# Substitutions in a minibinder against a cyanobacterial acetyltransferase

The target, a GNAT family N-acetyltransferase from Cyanophyceae: MLIRNYQVSDAKAVIDVYKNAIMEIASEAYDRKQVEIWSSYPKDIDQFTKRLRMGITLVAVDGNNIAAFGQLHPANHIDLLFTAKDYYRQGYATAIYQQLEDEALRQGVNCLYTEASRISKYFFLKQGFTIIEPETVLLRGVGFERFRMEKVI

The 71-residue starting binder: SVDEKIDKLTIQELRQVIKDNSRRYGKYGLDITVEEIEKMSKEELIEYLKKRIKKNKYALIYLQFWLELLL

This is the structural model for those sequences.
């Protein structure tokens, strides 16, 4: 397992991991209309690649495959954390998360925040996060449940 | 343009975007309460959001994420 900084050449593979993760997770926990809306992002690939360059974005690689990616941005916020379908439950998300937490600590952060799905909340609970509150986000009239979470570090 | 897309948002969508920006960063978030947001007119919310974008390039990236999902 190699973890390194995201590079622009990773963009297509990272986008594929993101979209496939949303399709897999959302279909099990969300209805068809919710999945359709959520998986439509990103539409603007250039904007998404600009987002991936912000803060600290890490990729976990296995040979030529990107197994997972994650982003710390701003320094107190886990903005993105996704694992490729074939790499679920093999420690890739944990390894990336730990490096992002270490970076937050290095920058003097004392509390991390994230907004978790119905599925990823269990991952963050295992990492020592607690739920601040559930909330419903409305997208084109369709509600999406997510969980604001925090961890004192 | 981003300004034109902001003008297309409903009052509820504007509230969602501003609340998300205020809460996403914890201590780095906007100094505005949910109660204050709920009392603002649509025009006040639009002006507040547009002013934030001018002052914070990172807010632009998150706004564009929202705009892709809302519109």
């Amino acid at each position: 397992m190699l973890i390194r900084n995201y590079q622009v050449s990773d963009a297509k593979a990272v986008i594929d991991v993101y979209k496939n993760a949303i399709m897999e997770i959302a279909s099990e926990a969300y209805d068809r209309k919710q999945v359709e809306i959520w998986s439509s992002y990103p539409k603007d690939i250039d904007q998404f690649t600009k987002r991936l360059r912000m803060g600290i974005t890490l990729v976990a690689v296995d040979g030529n495959n990107i197994a997972a990616f994650g982003q710390l941005h701003p320094a107190n916020h886990i903005d993105l954390l996704f694992t490729a379908k074939d790499y679920y439950r093999q420690g890739y998300a944990t390894a990336i998360y730990q490096q992002l937490e270490d970076e937050a600590l290095r920058q003097g952060v004392n509390c991390l925040y994230t907004e978790a799905s119905r599925i990823s909340k269990y991952f963050f609970l295992k990492q020592g996060f607690t739920i601040i509150e559930p909330e419903t986000v409305l997208l084109r009239g369709v509600g999406f449940e997510r969980f604001r979470m925090e961890k004192v570090i | 343009s981003v300004d034109e897309k902001i003008d297309k948002l409903t009052i509820q969508e504007l509230r969602q975007v501003i609340k998300d920006n205020s809460r996403r960063y914890g201590k780095y978030g906007l100094d505005i309460t949910v109660e204050e947001i709920e009392k603002m007119s649509k025009e006040e919310l639009i002006e507040y959001l547009k002013k934030r974008i001018k002052k914070n390039k990172y807010a632009l990236i998150y706004l564009q994420f929202w705009l892709e999902l809302l519109l």

Binder helix 2 presented Asp20, Arg23 and Arg24 to charged target strands carrying Asp79, Glu115, Glu133, Glu135 and Arg146. Helix 5 ran from the target's Met54 and His73 toward Tyr41 and Leu139. All structures and binding changes here were computed, not measured. Each mutant was compared with the working design, the best so far.

## Glu68Met

Incorporating Glu68Met was predicted to reduce affinity. Glu68, late in helix 5, had rested against target Tyr41, Lys43 and Asp44, hydrogen bonding to the backbone of the last two. Methionine has no carboxylate to accept such bonds, a plausible cause, although the mutant could not be placed reliably.

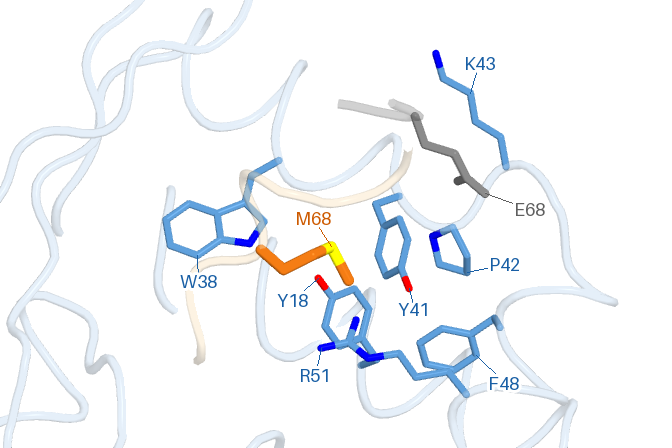
Glu68Met, overlaid on the earlier pose near target Tyr41, Pro42 and Lys43, with the old side chain gray, the new orange and target residues blue. The close-ups each come from a single predicted structure, whose polar contacts are dashed; the text counts only contacts that most of the models share.

## Tyr58Asp

Tyr58Asp made the binder a better predicted partner for the target. Aspartate kept the tyrosine's contacts with target Met54 and His73 and added a hydrogen bond to His73. Binder Phe65 also reached target Arg51. A polar group probably suited the histidine, but the new bond was not necessarily the cause. This became the working design.

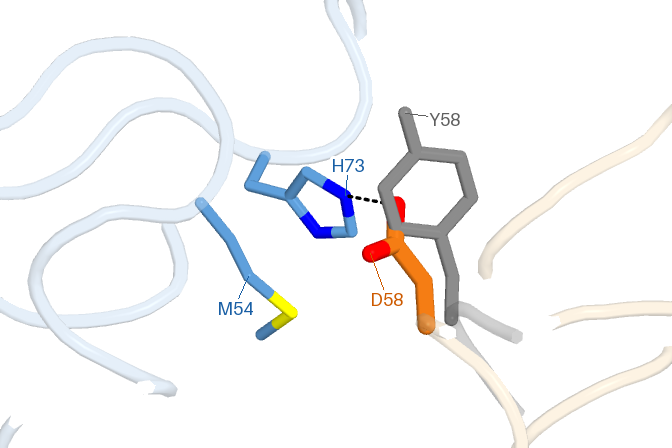
Tyr58Asp beside target Met54 and His73.

## Leu70Ala

Given Leu70Ala, the binder was expected to bind worse. Leu70, at the end of helix 5, had leaned on target Leu139, whereas alanine only grazed target Arg140. A methyl group was presumably too short to preserve the hydrophobic contact.

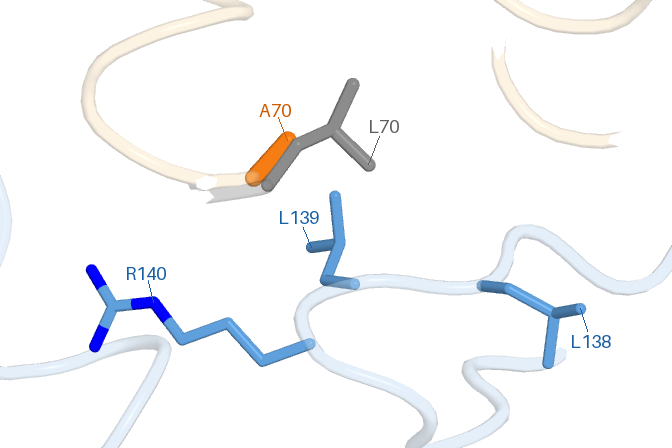
Leu70Ala near target Leu138, Leu139 and Arg140.

## Leu70Val

The Leu70Val mutant showed much weaker predicted binding. Valine only brushed target Tyr41 and residues 138–140, and binder Ile61 and Trp66 lost target Arg51 and Val137, respectively. Valine is shorter than leucine, and its β-branch suits helices poorly, which may explain why it fared worse than alanine.

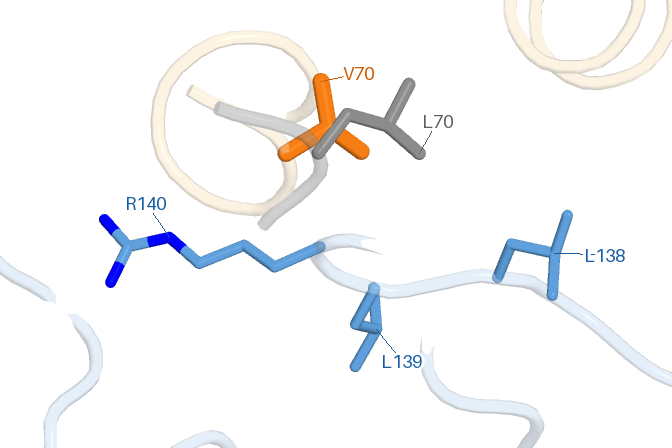
Leu70Val near target Leu138, Leu139 and Arg140.

## Gln16Ser

Carrying Gln16Ser, the binder bound worse in the model. From helix 2, Gln16 had lain against target Val137 and hydrogen bonded to the Leu138 backbone. Serine made no lasting contact, apparently being too small to reach that strand.

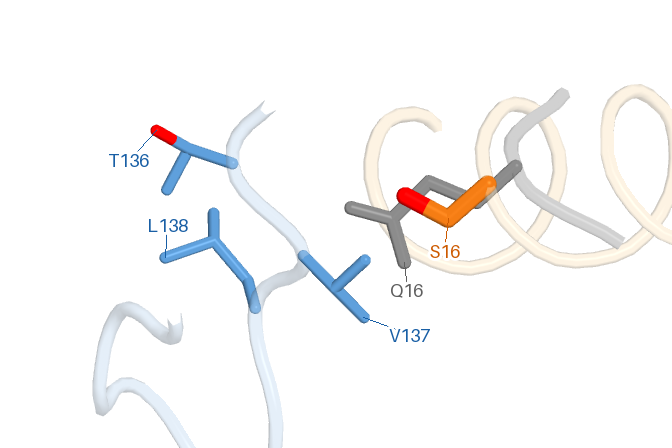
Gln16Ser opposite target Thr136, Val137 and Leu138.

## Arg24Lys

Incorporating Arg24Lys did not appreciably alter predicted affinity. Lysine, in helix 2, retained the contacts with target Pro74 and His77 and the salt bridge to Asp79, but lost the His77 hydrogen bond and the Glu115 bridge. A long cation seemed sufficient for this acidic patch. Arginine stayed.

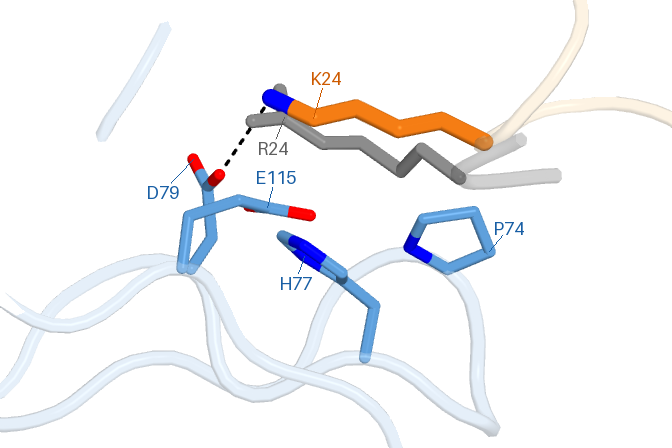
Arg24Lys among target Pro74, His77, Asp79 and Glu115.

## Glu68Ala

Glu68Ala made the design a far poorer binder in the prediction. As with methionine, no trustworthy pose emerged. Alanine offered neither glutamate's reach toward target Tyr41 nor acceptors for the Lys43 and Asp44 backbone. Together, these mutants suggested that the carboxylate anchored this end of the helix, despite the like charge of Asp44.

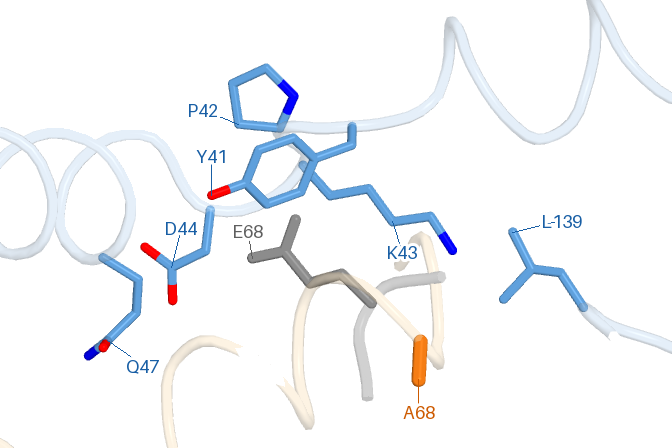
Glu68Ala, overlaid on the earlier pose near target Tyr41, Lys43 and Asp44.

## Asp58Leu

With Asp58Leu, the binder was expected to bind much worse. Leucine held neither target Met54 nor His73, and the pose shifted, bringing binder Tyr25 and Tyr28 to target Asn76. Unlike aspartate and tyrosine, leucine has no polar group, which may have made it a poor neighbor for the histidine.

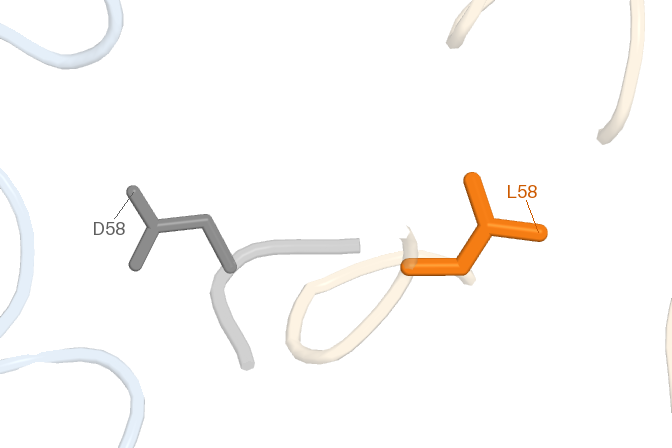
Asp58Leu, with the old binder overlaid on the new pose and no target residue near enough to draw.

## Gln64Phe

The Gln64Phe mutant showed far weaker computed binding. Gln64, in mid-helix 5, had rested on target Gln47. Phenylalanine touched both Gln47 and Met54, but the binder moved, and its Arg23 and Arg24 lost their packing with target Arg148 and Pro74, respectively. The rigid ring perhaps could not fit without disturbing the other helix's contacts.

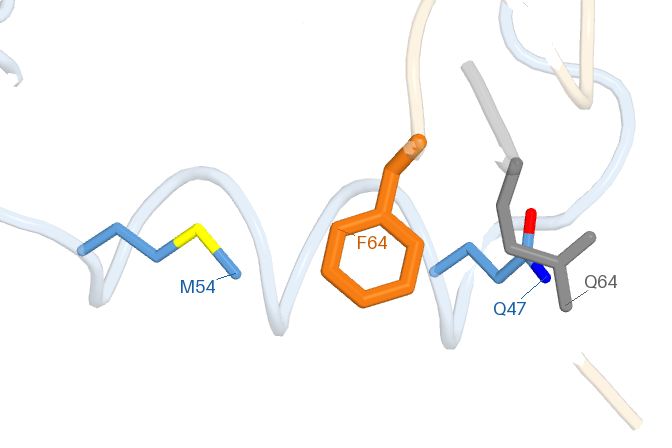
Gln64Phe beside target Gln47 and Met54.

## Arg52Ala

Carrying Arg52Ala, the binder was predicted to bind better. Neither residue at this helix 4 position engaged the target consistently. Binder Asp58 actually lost its hydrogen bond to target His73, and Trp66 its contact with target Leu139, so the contacts did not explain the gain. Arg52Ala joined Tyr58Asp in the working design.

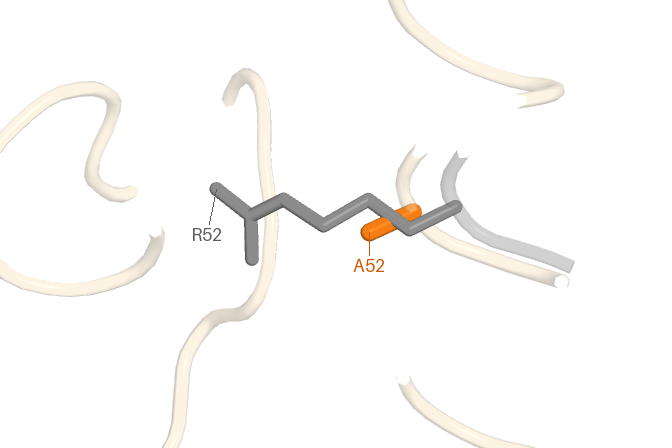
Arg52Ala, with no target residue near enough to draw.

## Asn21Leu

Incorporating Asn21Leu raised predicted affinity. This helix 2 position had no persistent target contact before or after. Elsewhere, binder Tyr28 gained target Pro74, Trp66 regained Leu139, and Tyr62 exchanged target Asp79 for Arg51. Leucine favors helices more than asparagine does and may have steadied the binder, an indirect effect. It was carried forward.

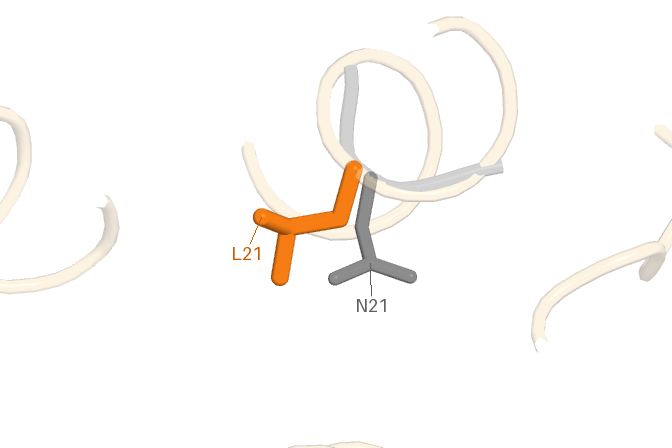
Asn21Leu, with no target residue near enough to draw.

## Asp58Tyr

The reversion Asp58Tyr gave a roughly equivalent binder in the model. Tyrosine contacted target Met54 and His73 as aspartate did. Binder Gln64 gained a hydrogen bond to target Gln47, while Tyr25 and Tyr28 lost target Pro74. Aspartate's earlier advantage thus seemed to depend on the rest of the sequence, but it stayed.

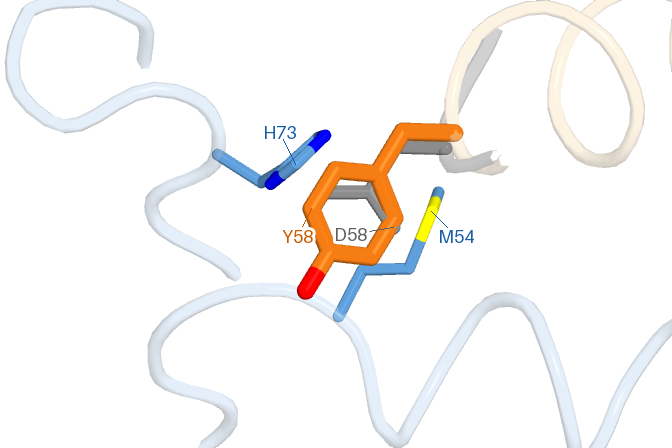
Asp58Tyr beside target Met54 and His73.

## Leu69Met

Given Leu69Met, the binder was expected to bind no differently. Methionine kept leucine's contacts with target Ile37, Tyr41 and Leu139 and the backbone hydrogen bond to Arg140, and also reached Trp38. This hydrophobic patch appeared to accept either side chain, and leucine was retained.

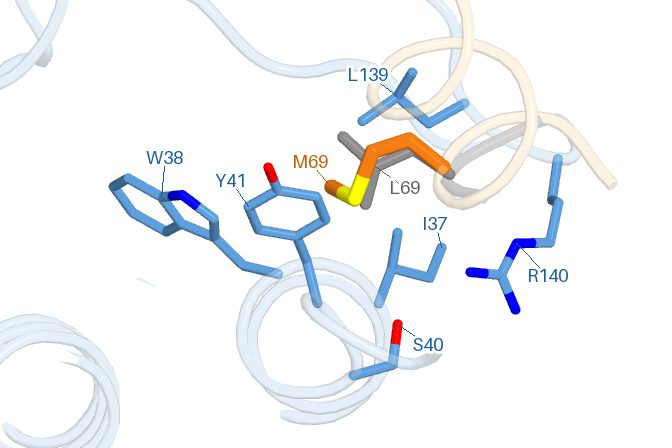
Leu69Met among target Ile37, Trp38, Tyr41 and Leu139.

## Gln16Ile

The Gln16Ile mutant showed predicted binding on par with the working design and was not adopted. Isoleucine gave up target Leu138, including the hydrogen bond, but kept Val137, while binder Trp66 gained target Arg146. Read alongside serine, this suggested that enough bulk to reach the strand mattered more than the bond.

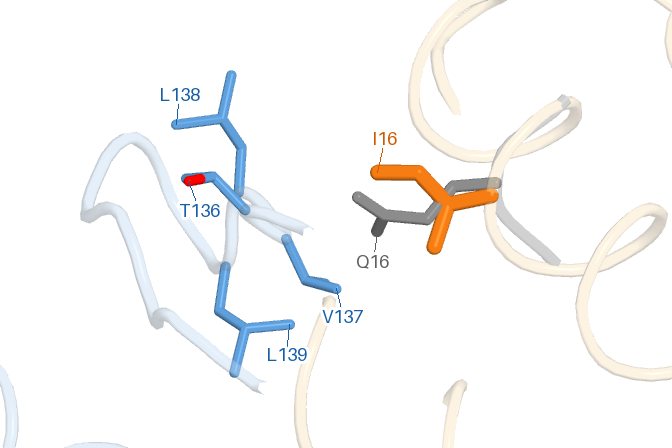
Gln16Ile opposite target Val137 and Leu138.

## Tyr62Glu

Carrying Tyr62Glu, the binder bound worse in the prediction. The helix 5 tyrosine had lain against target Arg51. Glutamate did not pair with that arginine and instead sat near target Asp79, while binder Leu69 lost target Ile37. Lost packing and charge repulsion probably both contributed.

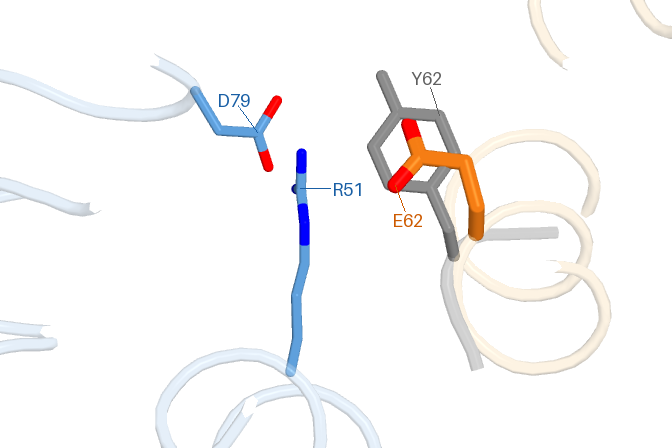
Tyr62Glu near target Arg51 and Asp79.

## Asp58Ser

Incorporating Asp58Ser left predicted affinity about the same, so aspartate remained. Serine only skimmed target Met54 and His73, implying that neither close packing nor negative charge was essential. Like tyrosine and aspartate, and unlike leucine, it carries a polar group.

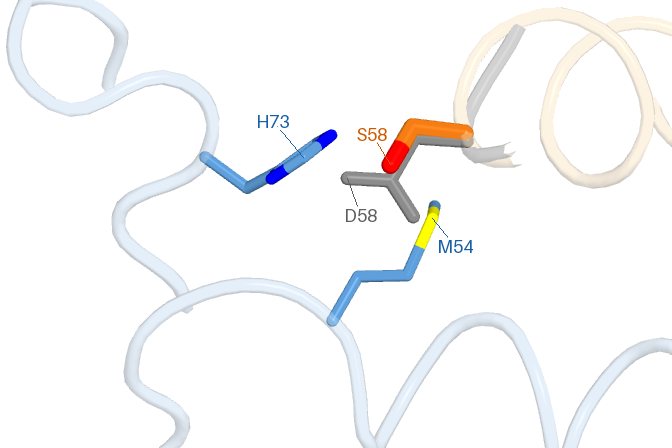
Asp58Ser near target Met54 and His73.

## Leu71Tyr

Leu71Tyr produced an essentially equivalent binder by computation and was not kept. Either terminal side chain made only glancing contact with target Lys43 and Arg140, so the ring apparently had little to engage. Binder Tyr25 and Tyr28 lost target Pro74, and Tyr62 lost Arg51, without evident cost.

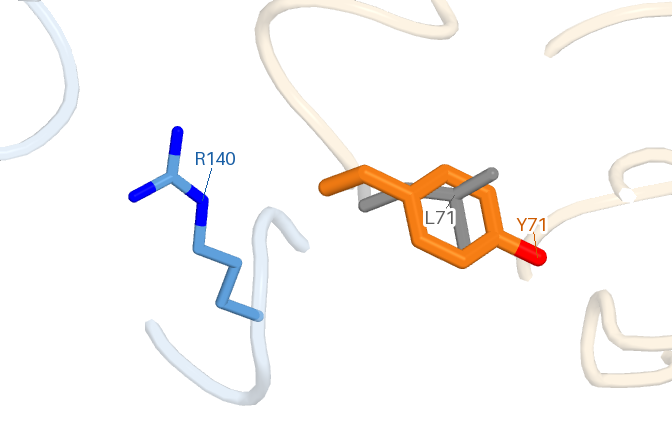
Leu71Tyr near target Arg140.

## The final design

The best design combined Asn21Leu/Arg52Ala/Tyr58Asp: SVDEKIDKLTIQELRQVIKDLSRRYGKYGLDITVEEIEKMSKEELIEYLKKAIKKNKDALIYLQFWLELLL

Its predicted binding was far better than the starting binder's, and its interface was modelled with confidence.

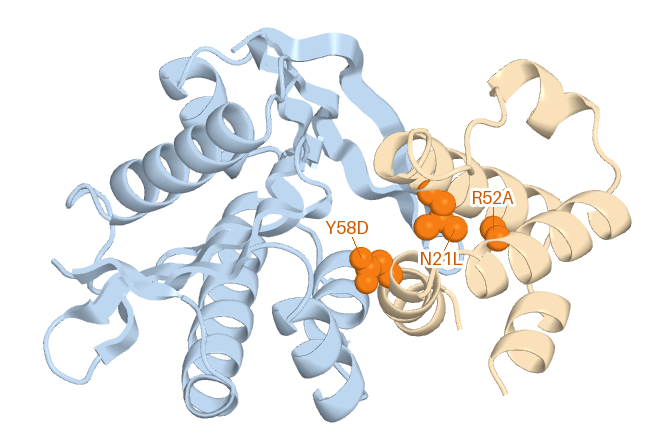
The final complex, with the target pale blue, the binder pale orange and the side chains that differ from the start as orange spheres.

## What the target wants

On helix 5, the predictions favored glutamate at 68 for the target's Lys43–Asp44 backbone, leucine or methionine at 69 for its Ile37–Tyr41–Leu139 patch, and leucine at 70 for Leu139. They also favored tyrosine at 62, glutamine at 64 and a side chain with a polar group at 58. On helix 2, they favored a long cation at 24 facing target Asp79 and enough bulk at 16 to reach target Val137. Binder Asp20, Arg23, Ile61, Phe65 and Trp66 also lined the interface but were never varied.

The predictions disfavored losing the carboxylate at 68, shortening 16 or 70, and placing leucine at 58, glutamate at 62 or phenylalanine at 64. Extra contacts did not guarantee better predicted binding, while leucine at 21 and alanine at 52 improved it without consistently touching the target.